The binder covers a patch of a bacterial ferredoxin where largely nonpolar helical residues adjoin glycine- and proline-rich loops and a strand bearing an arginine. The binder is a nanobody, numbered sequentially along its chain. All structures and binding effects here are computed estimates, which only experiments could confirm.

Target sequence: MAGGGSVSAPSTEANGKRGPRGTVVIDAERCKGCELCIPACPPEVLRMSSNRNASGYLLPELLEGCTGCGACLMVCPDFCFEVYRFDPKAAEGA

Starting nanobody: QVQLQESGGGLVQPGGSLRLSCAASGFTHDNYLLSWVRQAPGEGREWVSTIEERDGGTVYADSVKGRFTIARDNVKNTLYLLMDSLKSDDTAVYYCARLVFDIYTRMYWGQGTQVTVSS

The predicted pose of the binder on its target:
């Protein structure tokens, strides 16, 4: 079930931020609500939400502006993040 | 065959300085990020700093801004963390990490180097 790699991304101009484009996919059922990913996110696009997984833990949610840096993955003890970075050559040529 | 190896840790007094190094070998990709992450005994991992390969942009955790500097030497394929004004809270094992973006995103870690700040 592991996924990852580069994918094409839509423009991020709607949120007013500029920078490398990426995203993360959060495996909600692995999360135990430790919140380590929140301070680790340099563009500050992760926050805890009011949603809970089946085990009752609060989950993080992703906002606009992710850069695909992987800091959240680096700190997550439960390996909840798959990190994707959009192809900069494709973005440049568009 | 890919390898990351940290060095430069040690015991230092509060207010002191250290330079950590992370030598990389076996990597052939040019789309990657380099990071420092630390972990104190009994604590979760804490992201410290990242440098972007593409534009050399740097970013720091609030806890280390103004005291730590991330830098790289692409000729020697070595990542550095220059640590000034060290505090006891900086005591941890420091790991370098390399996030490589290929068809699949891959994370590589070093073995870590111990930094101890003690009076």
């Amino acid at each position: 079930m592991a996924g990852g790699g580069s994918v094409s991304a839509p423009s991020t101009e709607a949120n007013g931020k500029r920078g490398p484009r990426g995203t993360v996919v959060i495996d909600a059922e692995r999360c135990k609500g430790c919140e380590l990913c929140i301070p680790a996110c340099p563009p500050e696009v992760l926050r805890m939400s009011s949603n809970r997984n089946a085990s009752g833990y609060l989950l993080p949610e992703l906002l606009e502006g992710c850069t695909g840096c992987g800091a959240c993955l680096m700190v997550c003890p439960d390996f909840c993040f798959e990190v994707y970075r959009f192809d900069p050559k494709a973005a440049e040529g568009a | 065959q890919v390898q990351l190896q940290e060095s430069g840790g040690g015991l230092v007094q509060p207010g002191g300085s250290l330079r950590l190094s992370c030598a990389a070998s076996g990597f052939t990709h040019d789309n990657y990020l380099l990071s420092w992450v630390r972990q104190a005994p009994g604590e979760g991992r804490e992201w410290v700093s990242t440098i972007e390969e593409r534009d050399g942009g740097t970013v720091y955790a609030d806890s280390v801004k103004g005291r730590f500097t991330i830098a790289r030497d692409n000729v020697k394929n070595t990542l550095y963390l220059l640590m000034d004004s060290l505090k006891s809270d900086d005591t941890a094992v420091y790991y370098c990490a390399r996030l490589v973006f290929d068809i699949y995103t891959r994370m590589y870690w070093g073995q870590g180097t111990q930094v101890t700040v003690s009076s």

In the starting design, the initial lead, binder residues S35, V37, A97, M107 and W109 surround target M74, and binder R45 hydrogen-bonds to its backbone. Framework W47 lies against target A40, P42 and A71, while the CDRs converge on target R85.

Round 1 tests T105L in CDR3. If this mutation were made, binding would probably be compromised. Binder T105 hydrogen-bonds to the backbone of target V83, which a leucine side chain cannot do. The variant has no reliable modelled pose, so the missing bond is only an inferred cause.

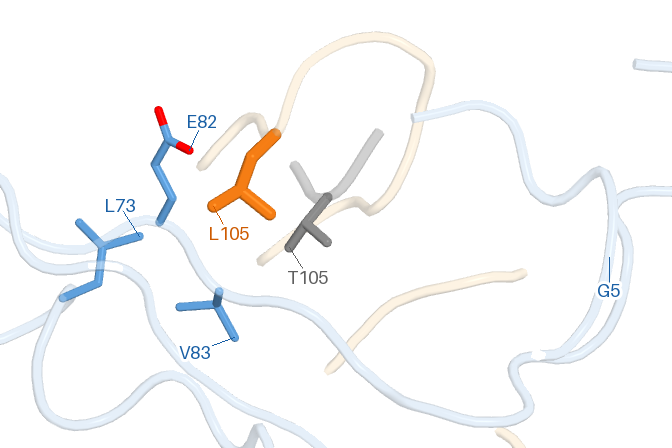
T105L beside target L73, E82 and V83, with the old side chain gray, the new one orange and target residues blue. Throughout, dashed lines are the polar contacts of just the one model drawn; the discussion ignores those that don't recur across predictions.

In round 2, E52G in CDR2 makes predicted binding much weaker. Binder E52 forms a salt bridge with target R85, and glycine removes the carboxylate that pairs with this positive charge. That probably explains the decline, although the variant's position on the target is uncertain.

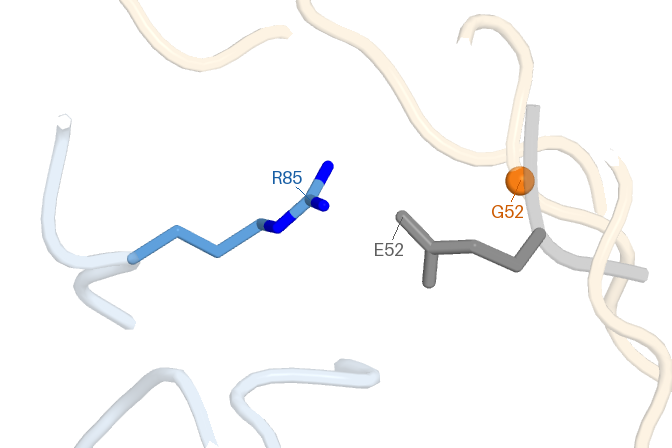
E52G with target R85.

With S35I and T105N, in round 3, the binder is expected to grip the target far worse. S35 in CDR1 touches target M74, where isoleucine may be too bulky, and asparagine may not reproduce threonine's bond to target V83. No dependable pose emerges, and the two effects cannot be separated.

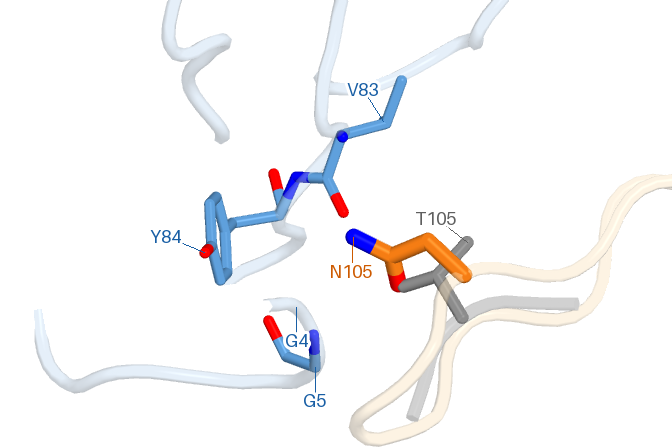
T105N, laid onto the earlier design's pose, near target V83 and Y84.

If F101W were made, as in round 4, binding would probably suffer. F101 in CDR3 rests against target V83 and R85. Tryptophan is also aromatic, but its larger ring system may fit poorly along this strand, a possibility the model is too uncertain to confirm.

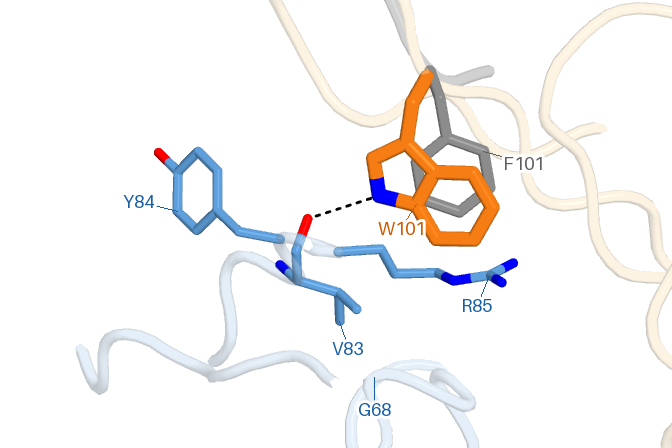
F101W with target G68, V83, Y84 and R85.

In round 5, V59A makes little difference to predicted binding. V59 in CDR2 sits against target P42, which the shorter alanine only grazes. This nonpolar contact therefore seems to contribute little, and the starting design remains the current lead.

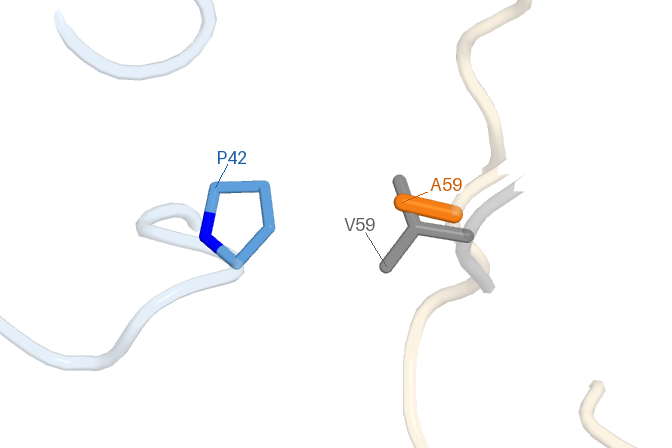
V59A next to target P42.

With L33N, in round 6, the binder is predicted to grip the target far better. L33 in CDR1 presses against target C69 and R85, whereas asparagine hydrogen-bonds to the C69 backbone. An amide plausibly suits this loop because it satisfies a polar backbone group that leucine can only cover. Elsewhere, binder L99 gains contact with target M74, and binder N31 loses its hydrogen bond to target R85. The L33N variant becomes the current lead.

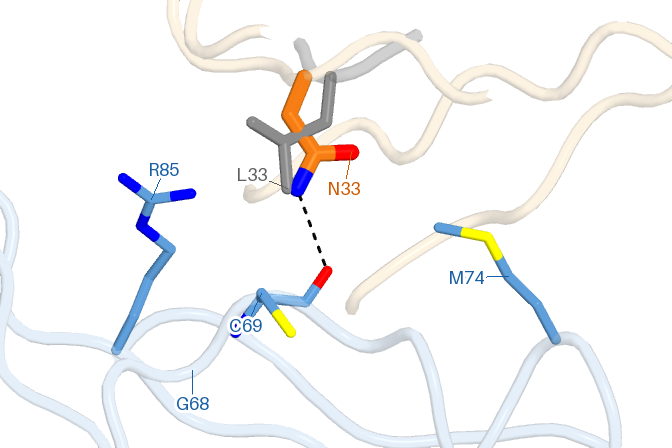
L33N among target G68, C69, M74 and R85.

Round 7 combines F101D and T105W. If both were made, binding would probably be severely compromised. Aspartate removes the ring that lies on target R85, and tryptophan replaces the hydroxyl bonded to target V83 with considerable bulk. The variant cannot be placed reliably, and either mutation or both could be responsible.

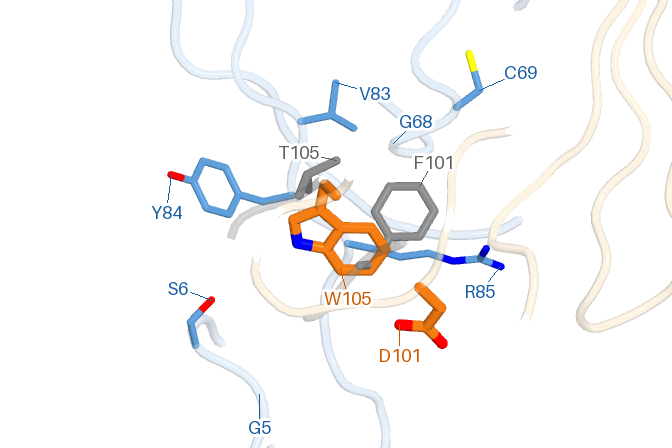
F101D and T105W with target C69, V83, Y84 and R85.

In round 8, F101L makes computed binding weaker. Leucine still reaches target R85, but binder L99 loses the contacts it has in the current lead with target G70 and M74. A flat phenyl ring may fit against the arginine, and support the neighbouring part of CDR3, better than a branched aliphatic chain does.

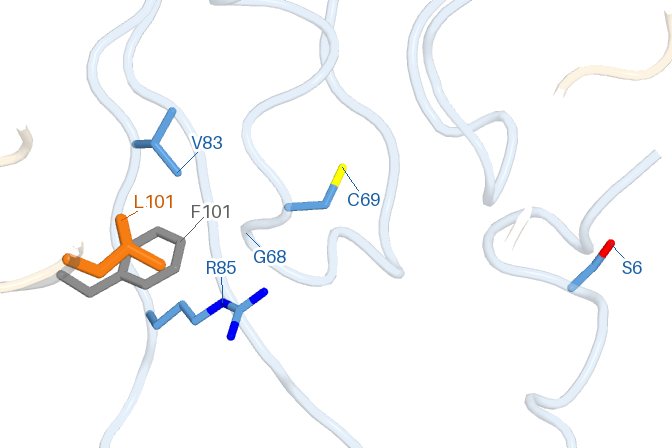
F101L with target G68, C69, V83 and R85.

With V59I and I103N, in round 9, the binder is expected to hold the target about as well as before. Isoleucine preserves valine's contact with target P42. I103 in CDR3 has no stable partner, and asparagine there merely brushes target G4 and G5. Neither mutation is carried forward.

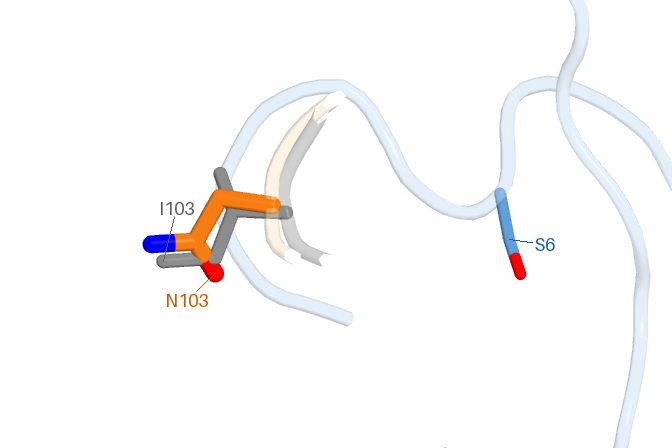
I103N near target S6.

If E52W were made, as in round 10, binding would probably be greatly impaired. Tryptophan spreads over target P20, G68, C69 and R85, but the salt bridge is gone, the binder shifts, and its L99 leaves target G70. Since both glycine and tryptophan fare badly here, the negative charge appears to matter more than the surface covered.

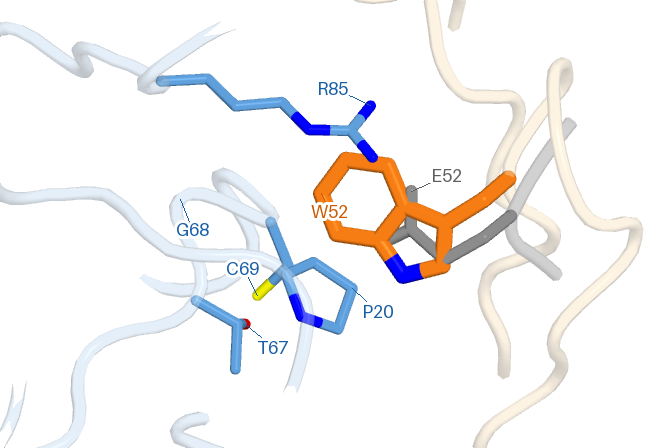
E52W with target P20, G68, C69 and R85.

In round 11, T105L, now on the L33N background, makes predicted binding much weaker. Leucine lies against target V83 without hydrogen-bonding to its backbone, and binder L99 loses touch with target G70. Nonpolar contact thus seems a poor substitute for threonine's polar link to the strand.

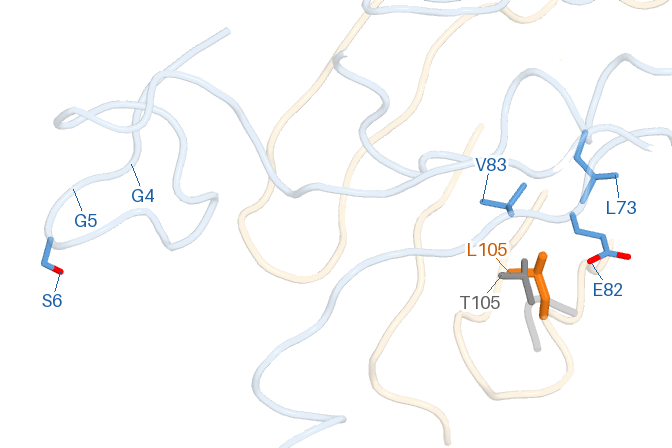
T105L with target S6, L73, E82 and V83.

With R54F and F101D, in round 12, the binder's modelled grip is far worse. In the current lead, R54 of CDR2 touches target P88 and F101 touches target R85. Their replacements have no trustworthy pose, so the cause is unresolved. Both pairs containing F101D fare badly, despite aspartate's potential attraction to arginine, but neither isolates it.

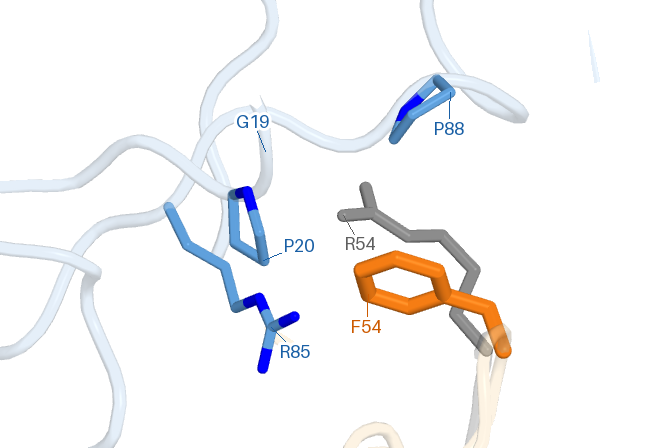
R54F, laid onto the earlier design's pose, near target P20, R85 and P88.

Round 13 pairs D30E in CDR1 with D102N in CDR3. If these were made, binding would probably be essentially untouched. Neither position engages the target steadily before or after, which may be why lengthening one acid and neutralizing the other has so little effect. The current lead stands.

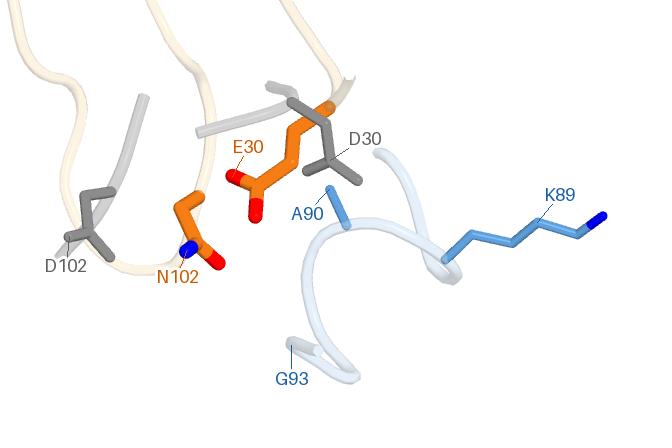
D30E and D102N with target K89, A90 and G93.

In round 14, T105H makes computed binding much weaker. Histidine settles against target Y84 and gives up the backbone bond to V83. The binder also moves, and its L99 parts from target G70 and M74. Histidine can form hydrogen bonds, so polarity alone seems insufficient without threonine's size and geometry.

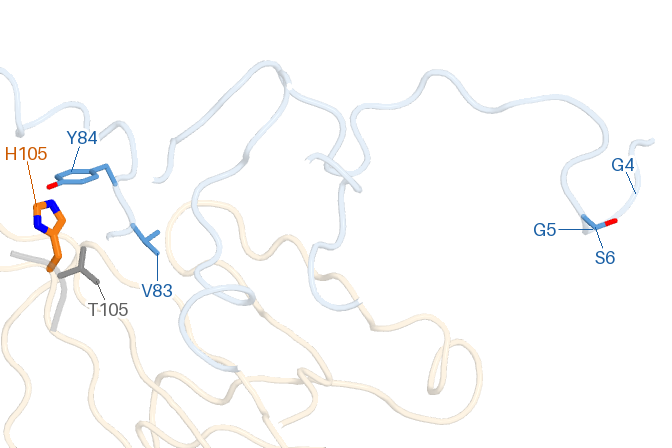
T105H with target S6, V83 and Y84.

With Y104A, in round 15, the binder is predicted to grip the target about the same. Neither tyrosine nor alanine at this CDR3 position makes lasting contact with the target, so the ring appears dispensable. The mutation is not retained.

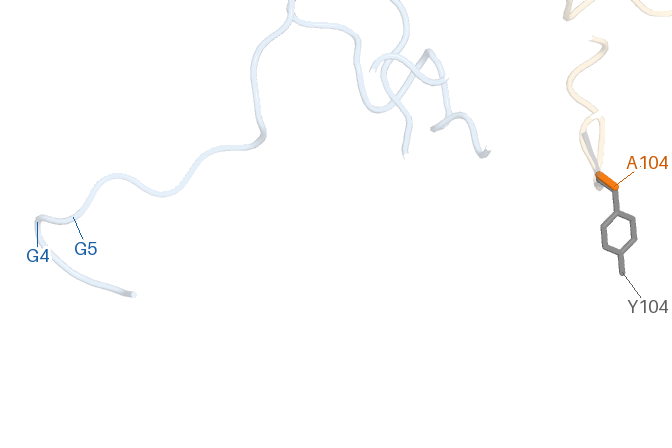
Y104A near target G4 and G5.

If R54S were made, as in round 16, binding would probably be improved. Serine gives up arginine's contact with target P88 without finding a stable partner, and binder L99 loses target G70, so the contacts do not explain the gain. One possibility is electrostatic relief, since binder R54 lies near the similarly charged target R85 in the starting design. R54S joins L33N in the current lead.

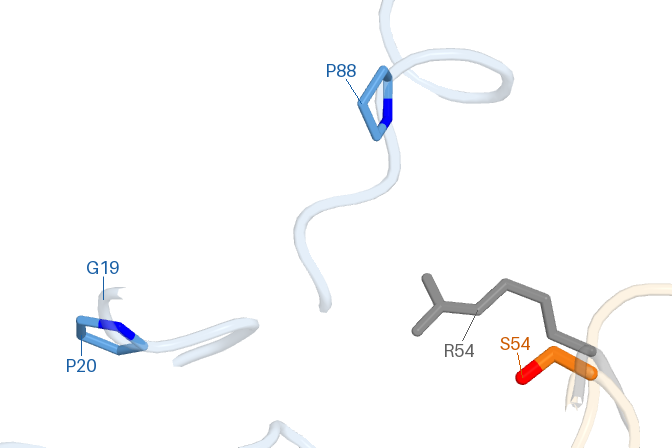
R54S with target G19, P20 and P88.

In round 17, N31G and F101L together make predicted binding much weaker. Binder position 31 has no persistent target contact with either residue. Leucine at 101 now fails to keep phenylalanine's contact with target R85, and binder Y32 comes to lie against that arginine. The decline agrees with F101L alone in round 8, although glycine may add to it by loosening CDR1.

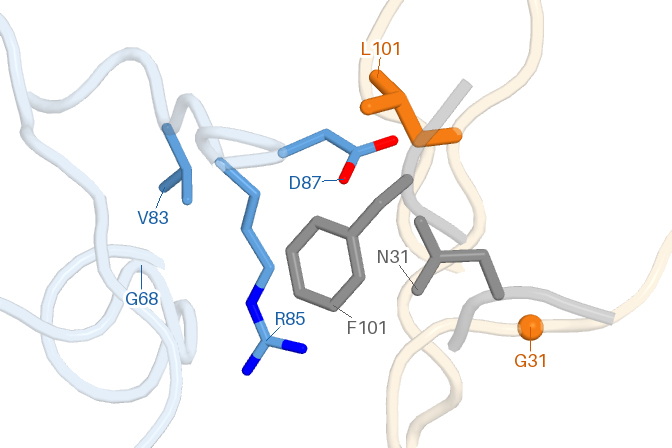
N31G and F101L with target G68, V83, R85 and D87.

With Y104P and M107L, in round 18, the binder is expected to grip the target better. Proline, like tyrosine, has no steady partner on the target, and leucine keeps methionine's contacts with target L73 and M74. The unchanged contacts leave the gain unexplained. Proline may stiffen CDR3, or leucine may fit the helix more snugly, but neither can be credited alone. Both enter the current lead.

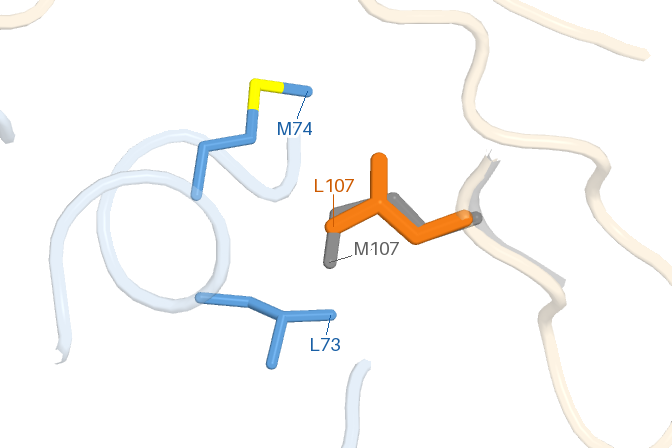
M107L beside target L73 and M74.

Round 19 tests T105M. If it were made, binding would probably be compromised. Methionine touches target V83 but lacks threonine's hydrogen bond to the backbone. As with leucine, a larger nonpolar side chain apparently cannot make up for that loss, and T105 stays.

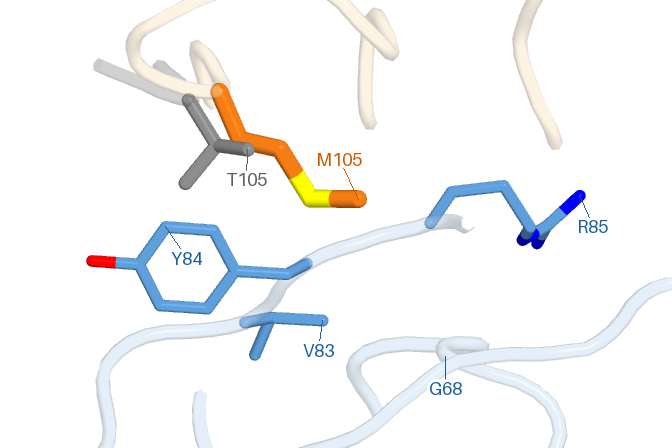
T105M with target G68, V83, Y84 and R85.

The best design overall is the round 18 variant, which carries L33N, R54S, Y104P and M107L. It is predicted to bind far better than the starting nanobody, and its interface is modelled with confidence.

Final nanobody: QVQLQESGGGLVQPGGSLRLSCAASGFTHDNYNLSWVRQAPGEGREWVSTIEESDGGTVYADSVKGRFTIARDNVKNTLYLLMDSLKSDDTAVYYCARLVFDIPTRLYWGQGTQVTVSS

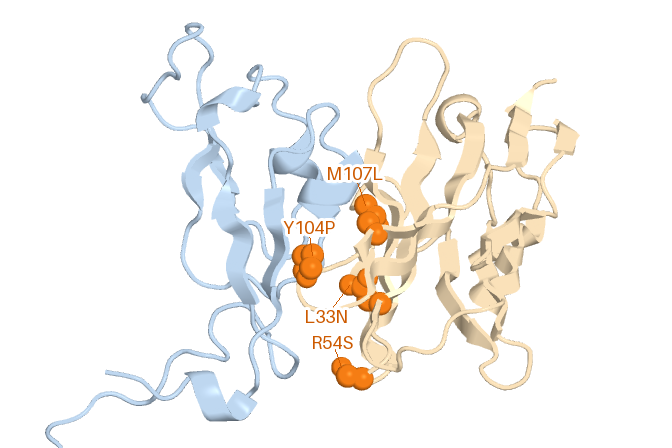
The whole final complex, with the target pale blue, the binder pale orange and the side chains that differ from the start as orange spheres.

The predictions favor a binder that encloses target M74 in mostly nonpolar side chains and makes well-placed polar contacts nearby. Binder S35, V37, A97, L107 and W109 form the enclosure, W47 covers target A40, P42 and A71, and R45 bonds to the backbone of target M74 and C76. Support for these roles is mainly structural, as none of these binder positions is varied alone.

The clearest predicted preferences are for asparagine at binder position 33, bonded to the target C69 backbone, and threonine at 105, bonded to the target V83 backbone. Target R85 is best met by the negative charge of binder E52 and the phenyl ring of F101. Serine is favored over arginine at 54, and P104 with L107 is favored as a pair. Binder positions 30, 59 and 102 to 104 tolerate the substitutions tried. The predictions argue against leucine at 33, removing the acid at 52, exchanging the ring at 101 for a larger or an aliphatic group, and replacing the small hydroxyl side chain at 105 with a bulkier one, even when the replacement still touches the target.